# Reading a minibinder interface, one side chain at a time

The target is a ubiquitin-like domain-containing protein from Chloroflexota, or possibly one domain of it: MTVKLVYRGKEYDVQEGMTVRDAIKKVGLQPETILAVHGGKLLTDDTILKSDMKTIKLVAVISGGSPLPCSRSLRTGEGWGEGVQ

The starting design is a minibinder of 92 residues: GPVFNIYLPEDITPDGRLILAELEINLDKNNRVISAHTEDRYLYDPKTGYYEPYEGDPGFIIDSLAQIRKLLRILKNHPKDYAEVIEVLENQ

Predicted complex (target, then binder):
Amino acid sequence: MTVKLVYRGKEYDVQEGMTVRDAIKKVGLQPETILAVHGGKLLTDDTILKSDMKTIKLVAVISGGSPLPCSRSLRTGEGWGEGVQ
Amino acid sequence: GPVFNIYLPEDITPDGRLILAELEINLDKNNRVISAHTEDRYLYDPKTGYYEPYEGDPGFIIDSLAQIRKLLRILKNHPKDYAEVIEVLENQ
Repeated sequence: MTVKLVYRGKEYDVQEGMTVRDAIKKVGLQPETILAVHGGKLLTDDTILKSDMKTIKLVAVISGGSPLPCSRSLRTGEGWGEGVQ
Repeated sequence: GPVFNIYLPEDITPDGRLILAELEINLDKNNRVISAHTEDRYLYDPKTGYYEPYEGDPGFIIDSLAQIRKLLRILKNHPKDYAEVIEVLENQ
């Protein structure tokens, strides 16, 4: 039985029974750089793939060329002007 | 209560713009994580700093210490970009 990994719009089939870590490696990616998501939740690297999951989305966090990596604030609607120019 | 909004660059388009996922991390007054989830996605142009909404895949939540530790490991690959949130997450 297979589980489908989706990475940047491409699909990869892997066998159930391996860990998320091993599945990421099998598709040629580095587990320490990849978030795995299933059913609206982040999976940990030690999670065992099961065929009833069907699909797991892989998300890379690439180099942070963004000037908006994080901020800490009280959430308010007004006074925040960044992000729209 | 206090919140971190961090941006995870998930992909880059052929014209050099970044697809950013906004992750909202909600904290209590003692800097403990109450909840964390993705919000919206944005197309970001690093040349100009302009960004606009982007319709992408469904989001996800982070609701356990093990998931926080996985996120922390990923963020530590980019320590200058995420220094403050890394410090907070290390103390969970």

The binder's first strand runs along target residues V59 to R75 and reaches the target's R8. A binder loop lies against target G40, K41 and L42. The binder's first helix covers a hydrophobic patch around target L35 and V61, with the target's acidic E32 and D45 nearby.

Every structure and binding effect described here is computed, not measured. Each mutant is made from the running best, initially the starting design, and compared with it.

## The first helix and the first strand

Binder N77, at the end of the first helix, hydrogen-bonds to the backbone of target E32. True or false: N77->Q changes binding very little.

Prediction: False. Binding improves, and Q77 joins the running best.

Glutamine carries the same amide on a longer arm, but here it loses the hydrogen bond and only grazes target E32. Farther away, binder F4 gains contact with target C70. These contacts do not clearly explain the improvement.

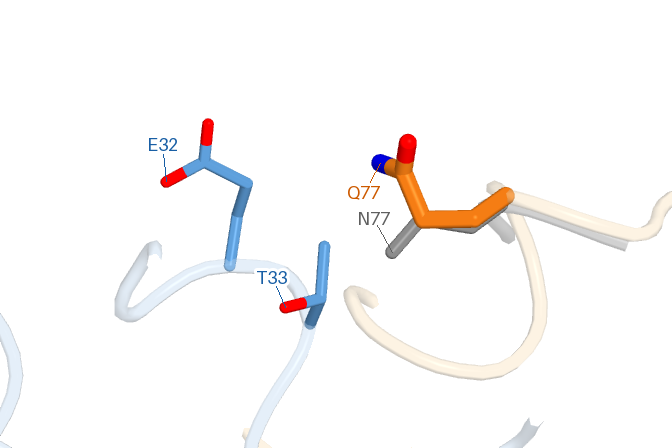
N77->Q near target E32 and T33, with the old side chain gray, the new one orange and target residues blue. Each close-up shows one of several predicted models, with close polar atoms joined by dashes; the text follows the consensus of the predictions, so the two can differ.

Binder E10, in the first strand, rests against target V59. What is the effect of E10->D on binding?

Prediction: Negative, and strongly so. E10 stays.

The shorter aspartate still touches target V59 and even adds a salt bridge to target K57. Along the strand, however, binder F4, I6 and Y7 lose contacts with target S71, C70 and S66, respectively. Aspartate is a poor strand former, so it may unsettle this segment by more than a salt bridge can repay.

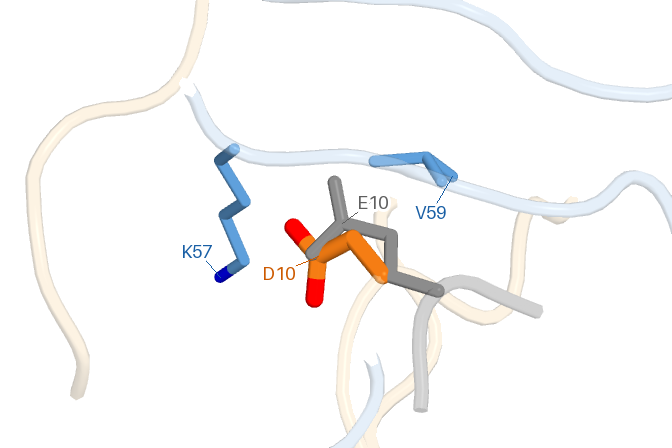
E10->D near target K57 and V59, with the old binder laid onto the new pose.

## The loops and the strands

In the binder loop, I61 makes backbone hydrogen bonds with target G40 and L42 and leans on target K41. Following I61->T, how does the binder compare with the running best?

Prediction: It binds comparably, and I61 is retained.

Threonine keeps the backbone pairing and trades the contact with target K41 for a hydrogen bond to the backbone of target G40. The main chain probably does most of the work here.

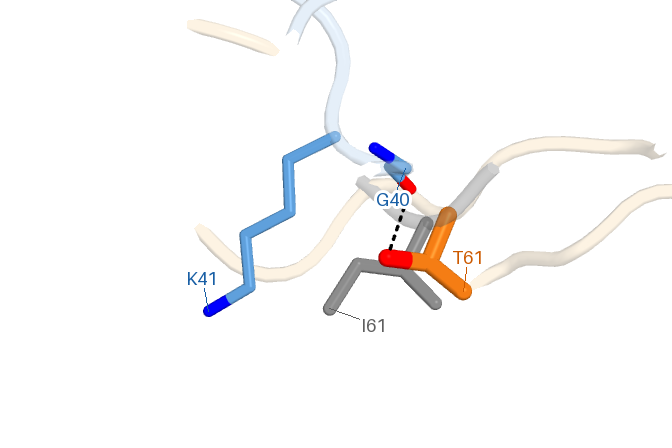
I61->T beside target G40 and K41.

Binder F4, early in the first strand, lies against target C70, S71 and R72. True or false: F4->E makes little difference to binding.

Prediction: False. Binding deteriorates sharply, and the mutation is dropped.

Glutamate finds no lasting partner on the target. Binder G1 and V3 also lose their contacts with target R75, and binder Y7 loses its hydrogen bond to target S66. Replacing a hydrophobic ring with a charge seems to loosen this end of the strand.

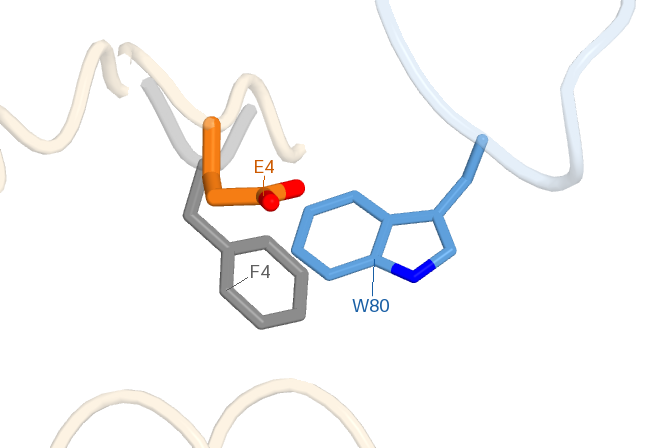
F4->E with target W80, the old binder laid onto the new pose.

Binder H78, in the loop after the first helix, touches target V61, G64 and G65. What does H78->G do to binding?

Prediction: Negative. The running best keeps H78.

Glycine has no side chain to fill that space, and binder D81 and Y82 come away from target G65. New contacts, including binder P79 against target G65, apparently do not compensate. Lost packing and a more flexible loop are both plausible causes.

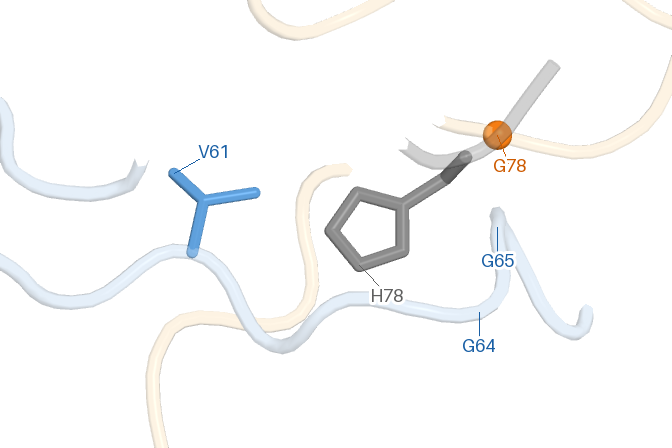
H78->G near target V61, G64 and G65.

Binder Y42, in the third strand, has no consistent contact with the target. After Y42->F, how does binding compare with the running best?

Prediction: It is about the same, so Y42 remains.

Phenylalanine does not engage the target either. The tyrosine hydroxyl, the only difference between the two, appears to contribute little.

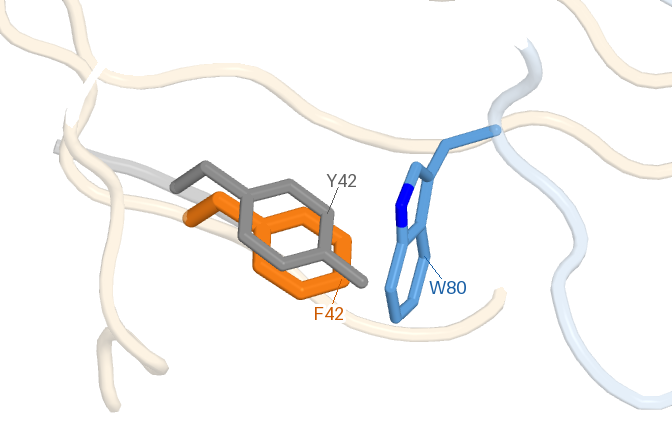
Y42->F shown with target W80.

Back on the first strand, binder F4 contacts target C70, S71 and R72. True or false: F4->W changes binding very little.

Prediction: True. F4 stays in place.

Tryptophan holds no stable contact with the target, and binder N31 loses its hydrogen bond to target R72. Since glutamate and tryptophan both give up the phenylalanine's contacts, that loss alone cannot explain their different outcomes. An aromatic side chain may support the binder's own strand, or a negative charge may be unwelcome here.

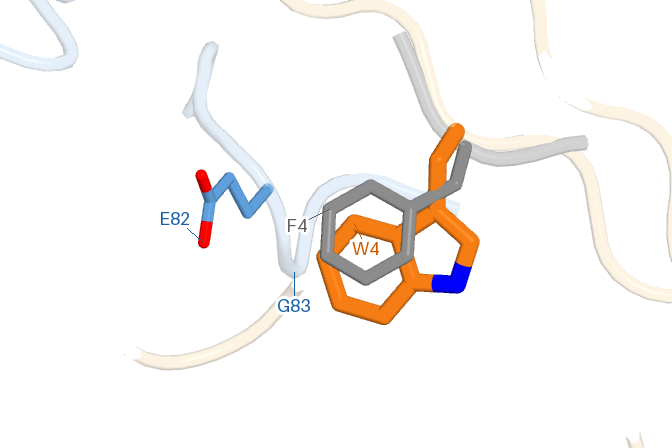
F4->W with target E82 and G83, the old binder laid onto the new pose.

Binder F60, in the loop before the first helix, spans target V37, G40 and K41. What is the effect of F60->I?

Prediction: Negative. F60 is kept.

Isoleucine reaches only target V37, and binder F4 and I6 lose packing around target C70. The new side chain is still hydrophobic, so shape is the likely issue: a broad, flat ring can cover the target's loop where a shorter, branched group cannot.

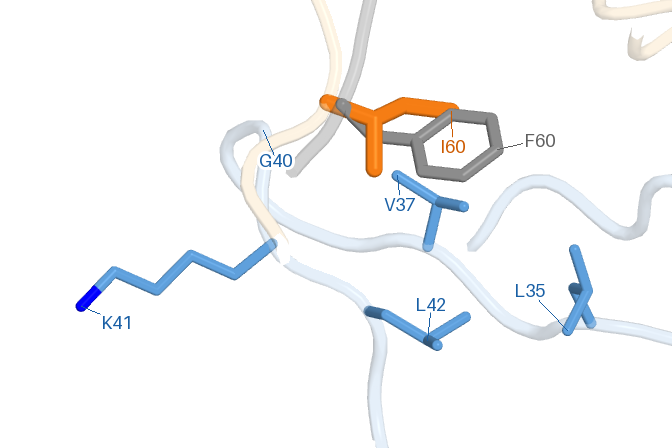
F60->I among target L35, V37, G40, K41 and L42.

## The helix face and the middle of the first strand

Binder I74, on the first helix, sits against target T33, I34, L35 and V61. Following I74->W, how does the mutant compare with the running best?

Prediction: It binds comparably and is not carried forward.

Tryptophan touches the same residues and adds a hydrogen bond to the backbone of target T33. The patch seems able to accommodate extra bulk without rewarding it.

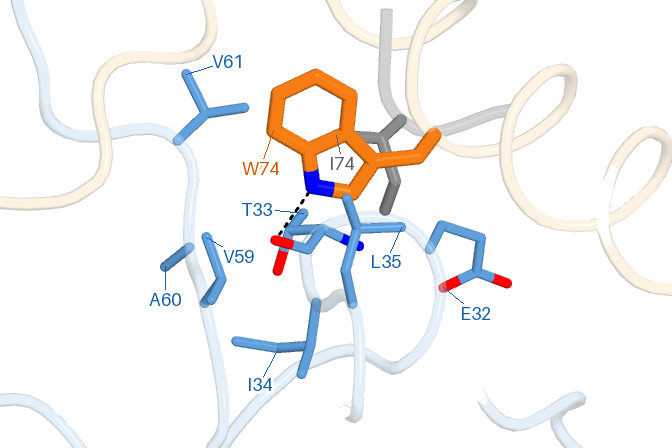
I74->W against target E32 to L35 and V59 to V61.

Binder P9, in the first strand, contacts target V61, I62 and G65 and shares a backbone hydrogen bond with target I62. True or false: P9->E leaves binding much as it is.

Prediction: False. Binding improves, and E9 joins Q77 in the running best.

Glutamate forms a salt bridge with target R8, and the backbone pairing rearranges: binder E9 now bonds to target A60, and binder Y7 to target I62. Binder L8 also reaches target L35 and binder E10 pairs with target K57, although some packing on target C70 is lost. Proline lacks the backbone NH that strands use for pairing, so the gain could come from a more regular strand, the new charge pair, or both.

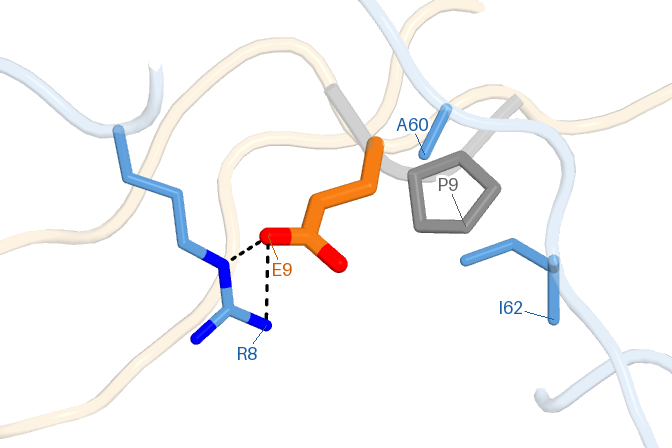
P9->E near target R8, A60 and I62, with the old binder laid onto the new pose.

Binder Q67, on the first helix, touches target L42 and hydrogen-bonds to its backbone. How does Q67->F affect binding?

Prediction: Negatively. Q67 stays.

The ring spreads over target L42, L43 and T44 but cannot make the hydrogen bond. Binder I61 also loses its backbone bond to target L42, and binder R73 its salt bridge to target D45. The glutamine amide probably anchors a polar network that wider hydrophobic contact cannot replace.

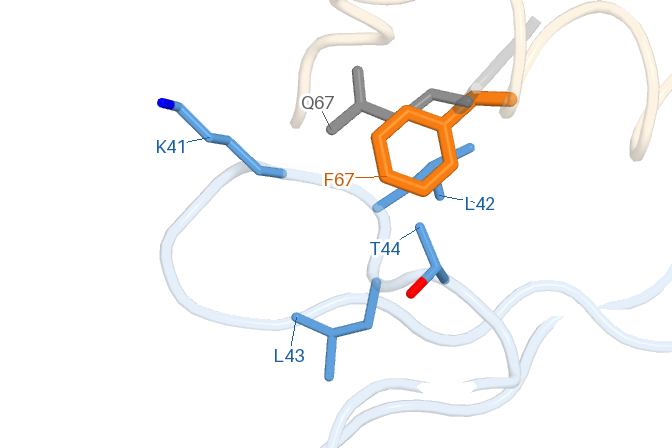
Q67->F beside target K41, L42, L43 and T44.

## Along the first strand

Binder V3 pairs its backbone with target S73 and rests on target R75. After V3->S, how does the binder compare with the running best?

Prediction: It binds about as well, and V3 is retained.

The small, polar serine only brushes target S73. Losing the valine's contacts at so little cost suggests that this tip of the strand bears little load.

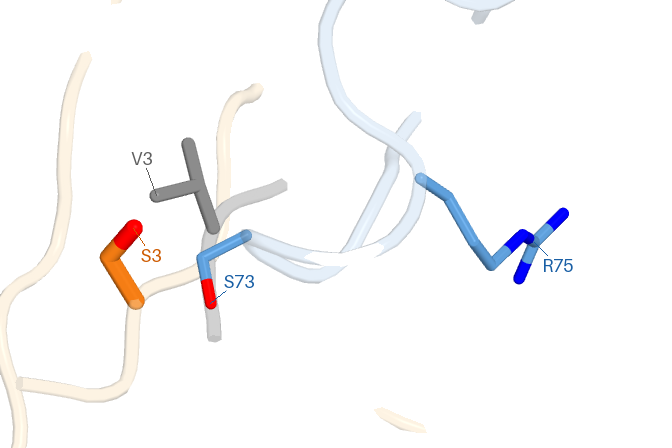
V3->S near target S73 and R75.

Binder E10 now lies against target K57 and V59, with a salt bridge to the lysine. True or false: E10->T changes binding very little.

Prediction: True. The running best keeps E10.

Threonine holds on to target V59 but gives up the salt bridge. The binder shifts on the target, its Y51 gaining contact with target P69 and its F60 losing target K41 and L42. Threonine suits strands well, so the contrast with aspartate, tested before E9 was present, hints that strand preference matters more here than charge.

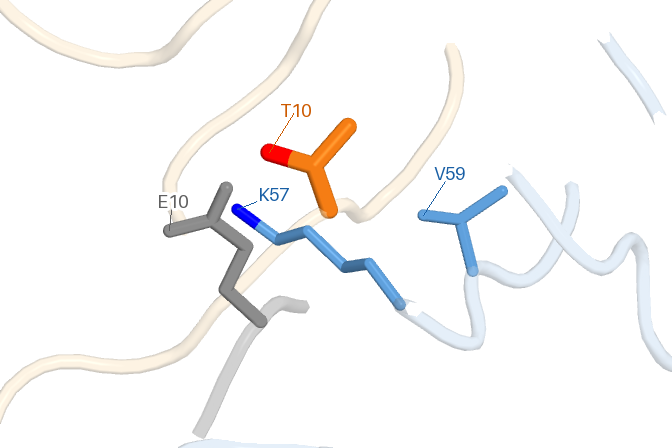
E10->T near target K57 and V59.

Binder V3 still has its backbone bond to target S73 and its contact with target R75. What is the effect of V3->I?

Prediction: Neutral. V3 remains.

Isoleucine makes only glancing contact with target S73 and L74. With a smaller polar residue and a larger hydrophobic one both tolerated, this position looks permissive.

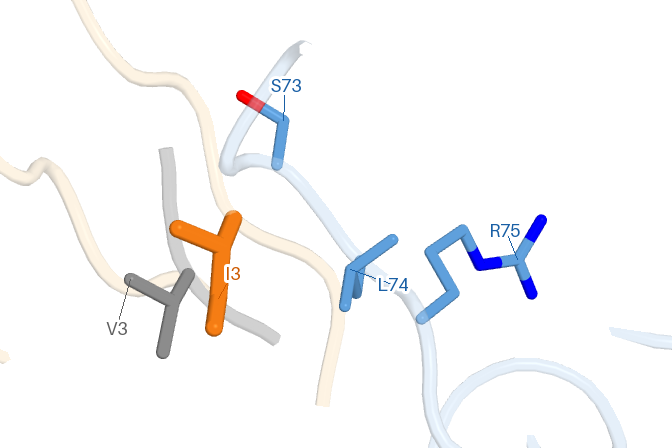
V3->I beside target S73, L74 and R75.

## The first helix and the loop before it

Binder L75, on the first helix, touches target V61. Following L75->V, how does binding compare with the running best?

Prediction: It is comparable, and L75 is kept.

Valine falls short of the target, while binder I6 and H78 pick up contact with target V61. They may make up for both the shorter side chain and losses elsewhere, such as binder L8 leaving target L35.

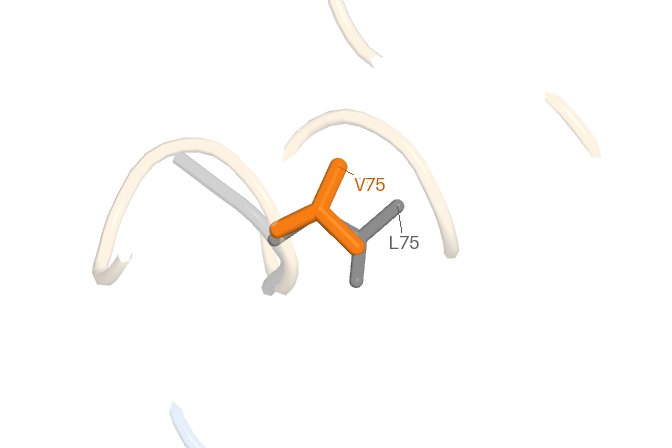
L75->V with the old binder laid onto the new pose and no target residue close enough to draw.

Binder I61 pairs with the backbone of target G40 and L42 and touches target K41. True or false: I61->V has little effect on binding.

Prediction: True. I61 stays.

Valine preserves all of these contacts. As with threonine, the result fits a position that works through its backbone, though every residue tried here is beta-branched and other shapes might behave differently.

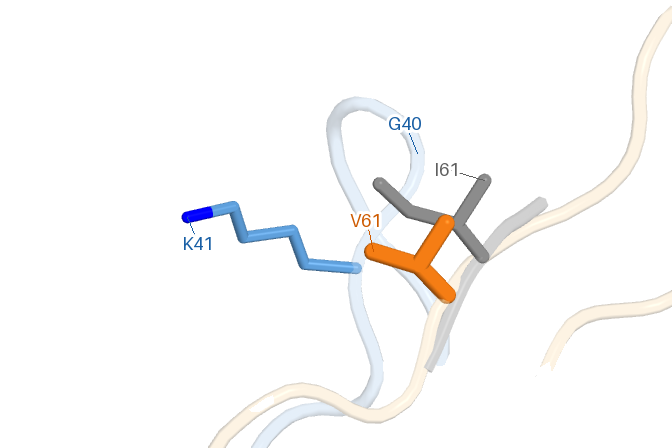
I61->V beside target G40 and K41.

Binder I74 covers target T33, I34, L35 and V61. What is the effect of I74->V?

Prediction: Positive. V74 enters the running best.

Valine, shorter by one carbon, keeps target T33, L35 and V61 and lets go of target I34. No new contact explains the gain. The smaller group may let the helix settle more comfortably, but tryptophan's tolerance here shows that size alone is not the rule.

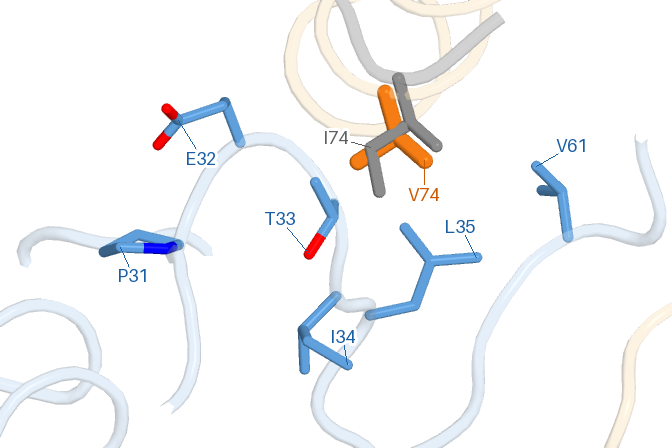
I74->V against target P31 to L35 and V61.

## What this target wants from a binder

The best design of the series carries P9->E + I74->V + N77->Q and is predicted to bind far better than the start. Its sequence is: GPVFNIYLEEDITPDGRLILAELEINLDKNNRVISAHTEDRYLYDPKTGYYEPYEGDPGFIIDSLAQIRKLLRVLKQHPKDYAEVIEVLENQ

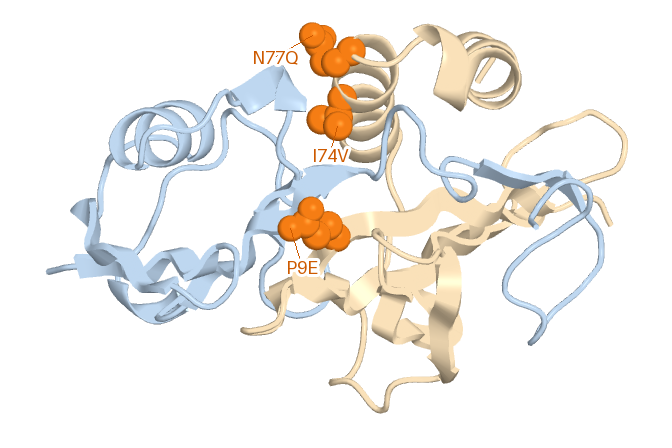
The whole final complex, with the target pale blue, the binder pale orange and side chains that differ from the start as orange spheres.

The predictions favor a first strand that pairs with the target's backbone at A60, I62 and S71. They prefer glutamate to proline at binder position 9, facing target R8. Binder position 4 does best with an aromatic residue, and position 10 accepts glutamate or threonine against target V59.

Around target G40 to L42, they favor the broad ring of binder F60, backbone pairing at binder position 61 and the hydrogen-bonding amide of binder Q67. Near target E32, L35 and V61, the preferred binder residues are a compact valine at 74, glutamine at 77 and histidine at 78. Binder positions 3, 42, 61 and 75 tolerate the replacements tried.

The predictions argue against glutamate at binder position 4, aspartate at 10, isoleucine at 60, phenylalanine at 67 and glycine at 78. On this target, an added salt bridge or a wider contact is not expected to help if the surrounding interface loosens in exchange.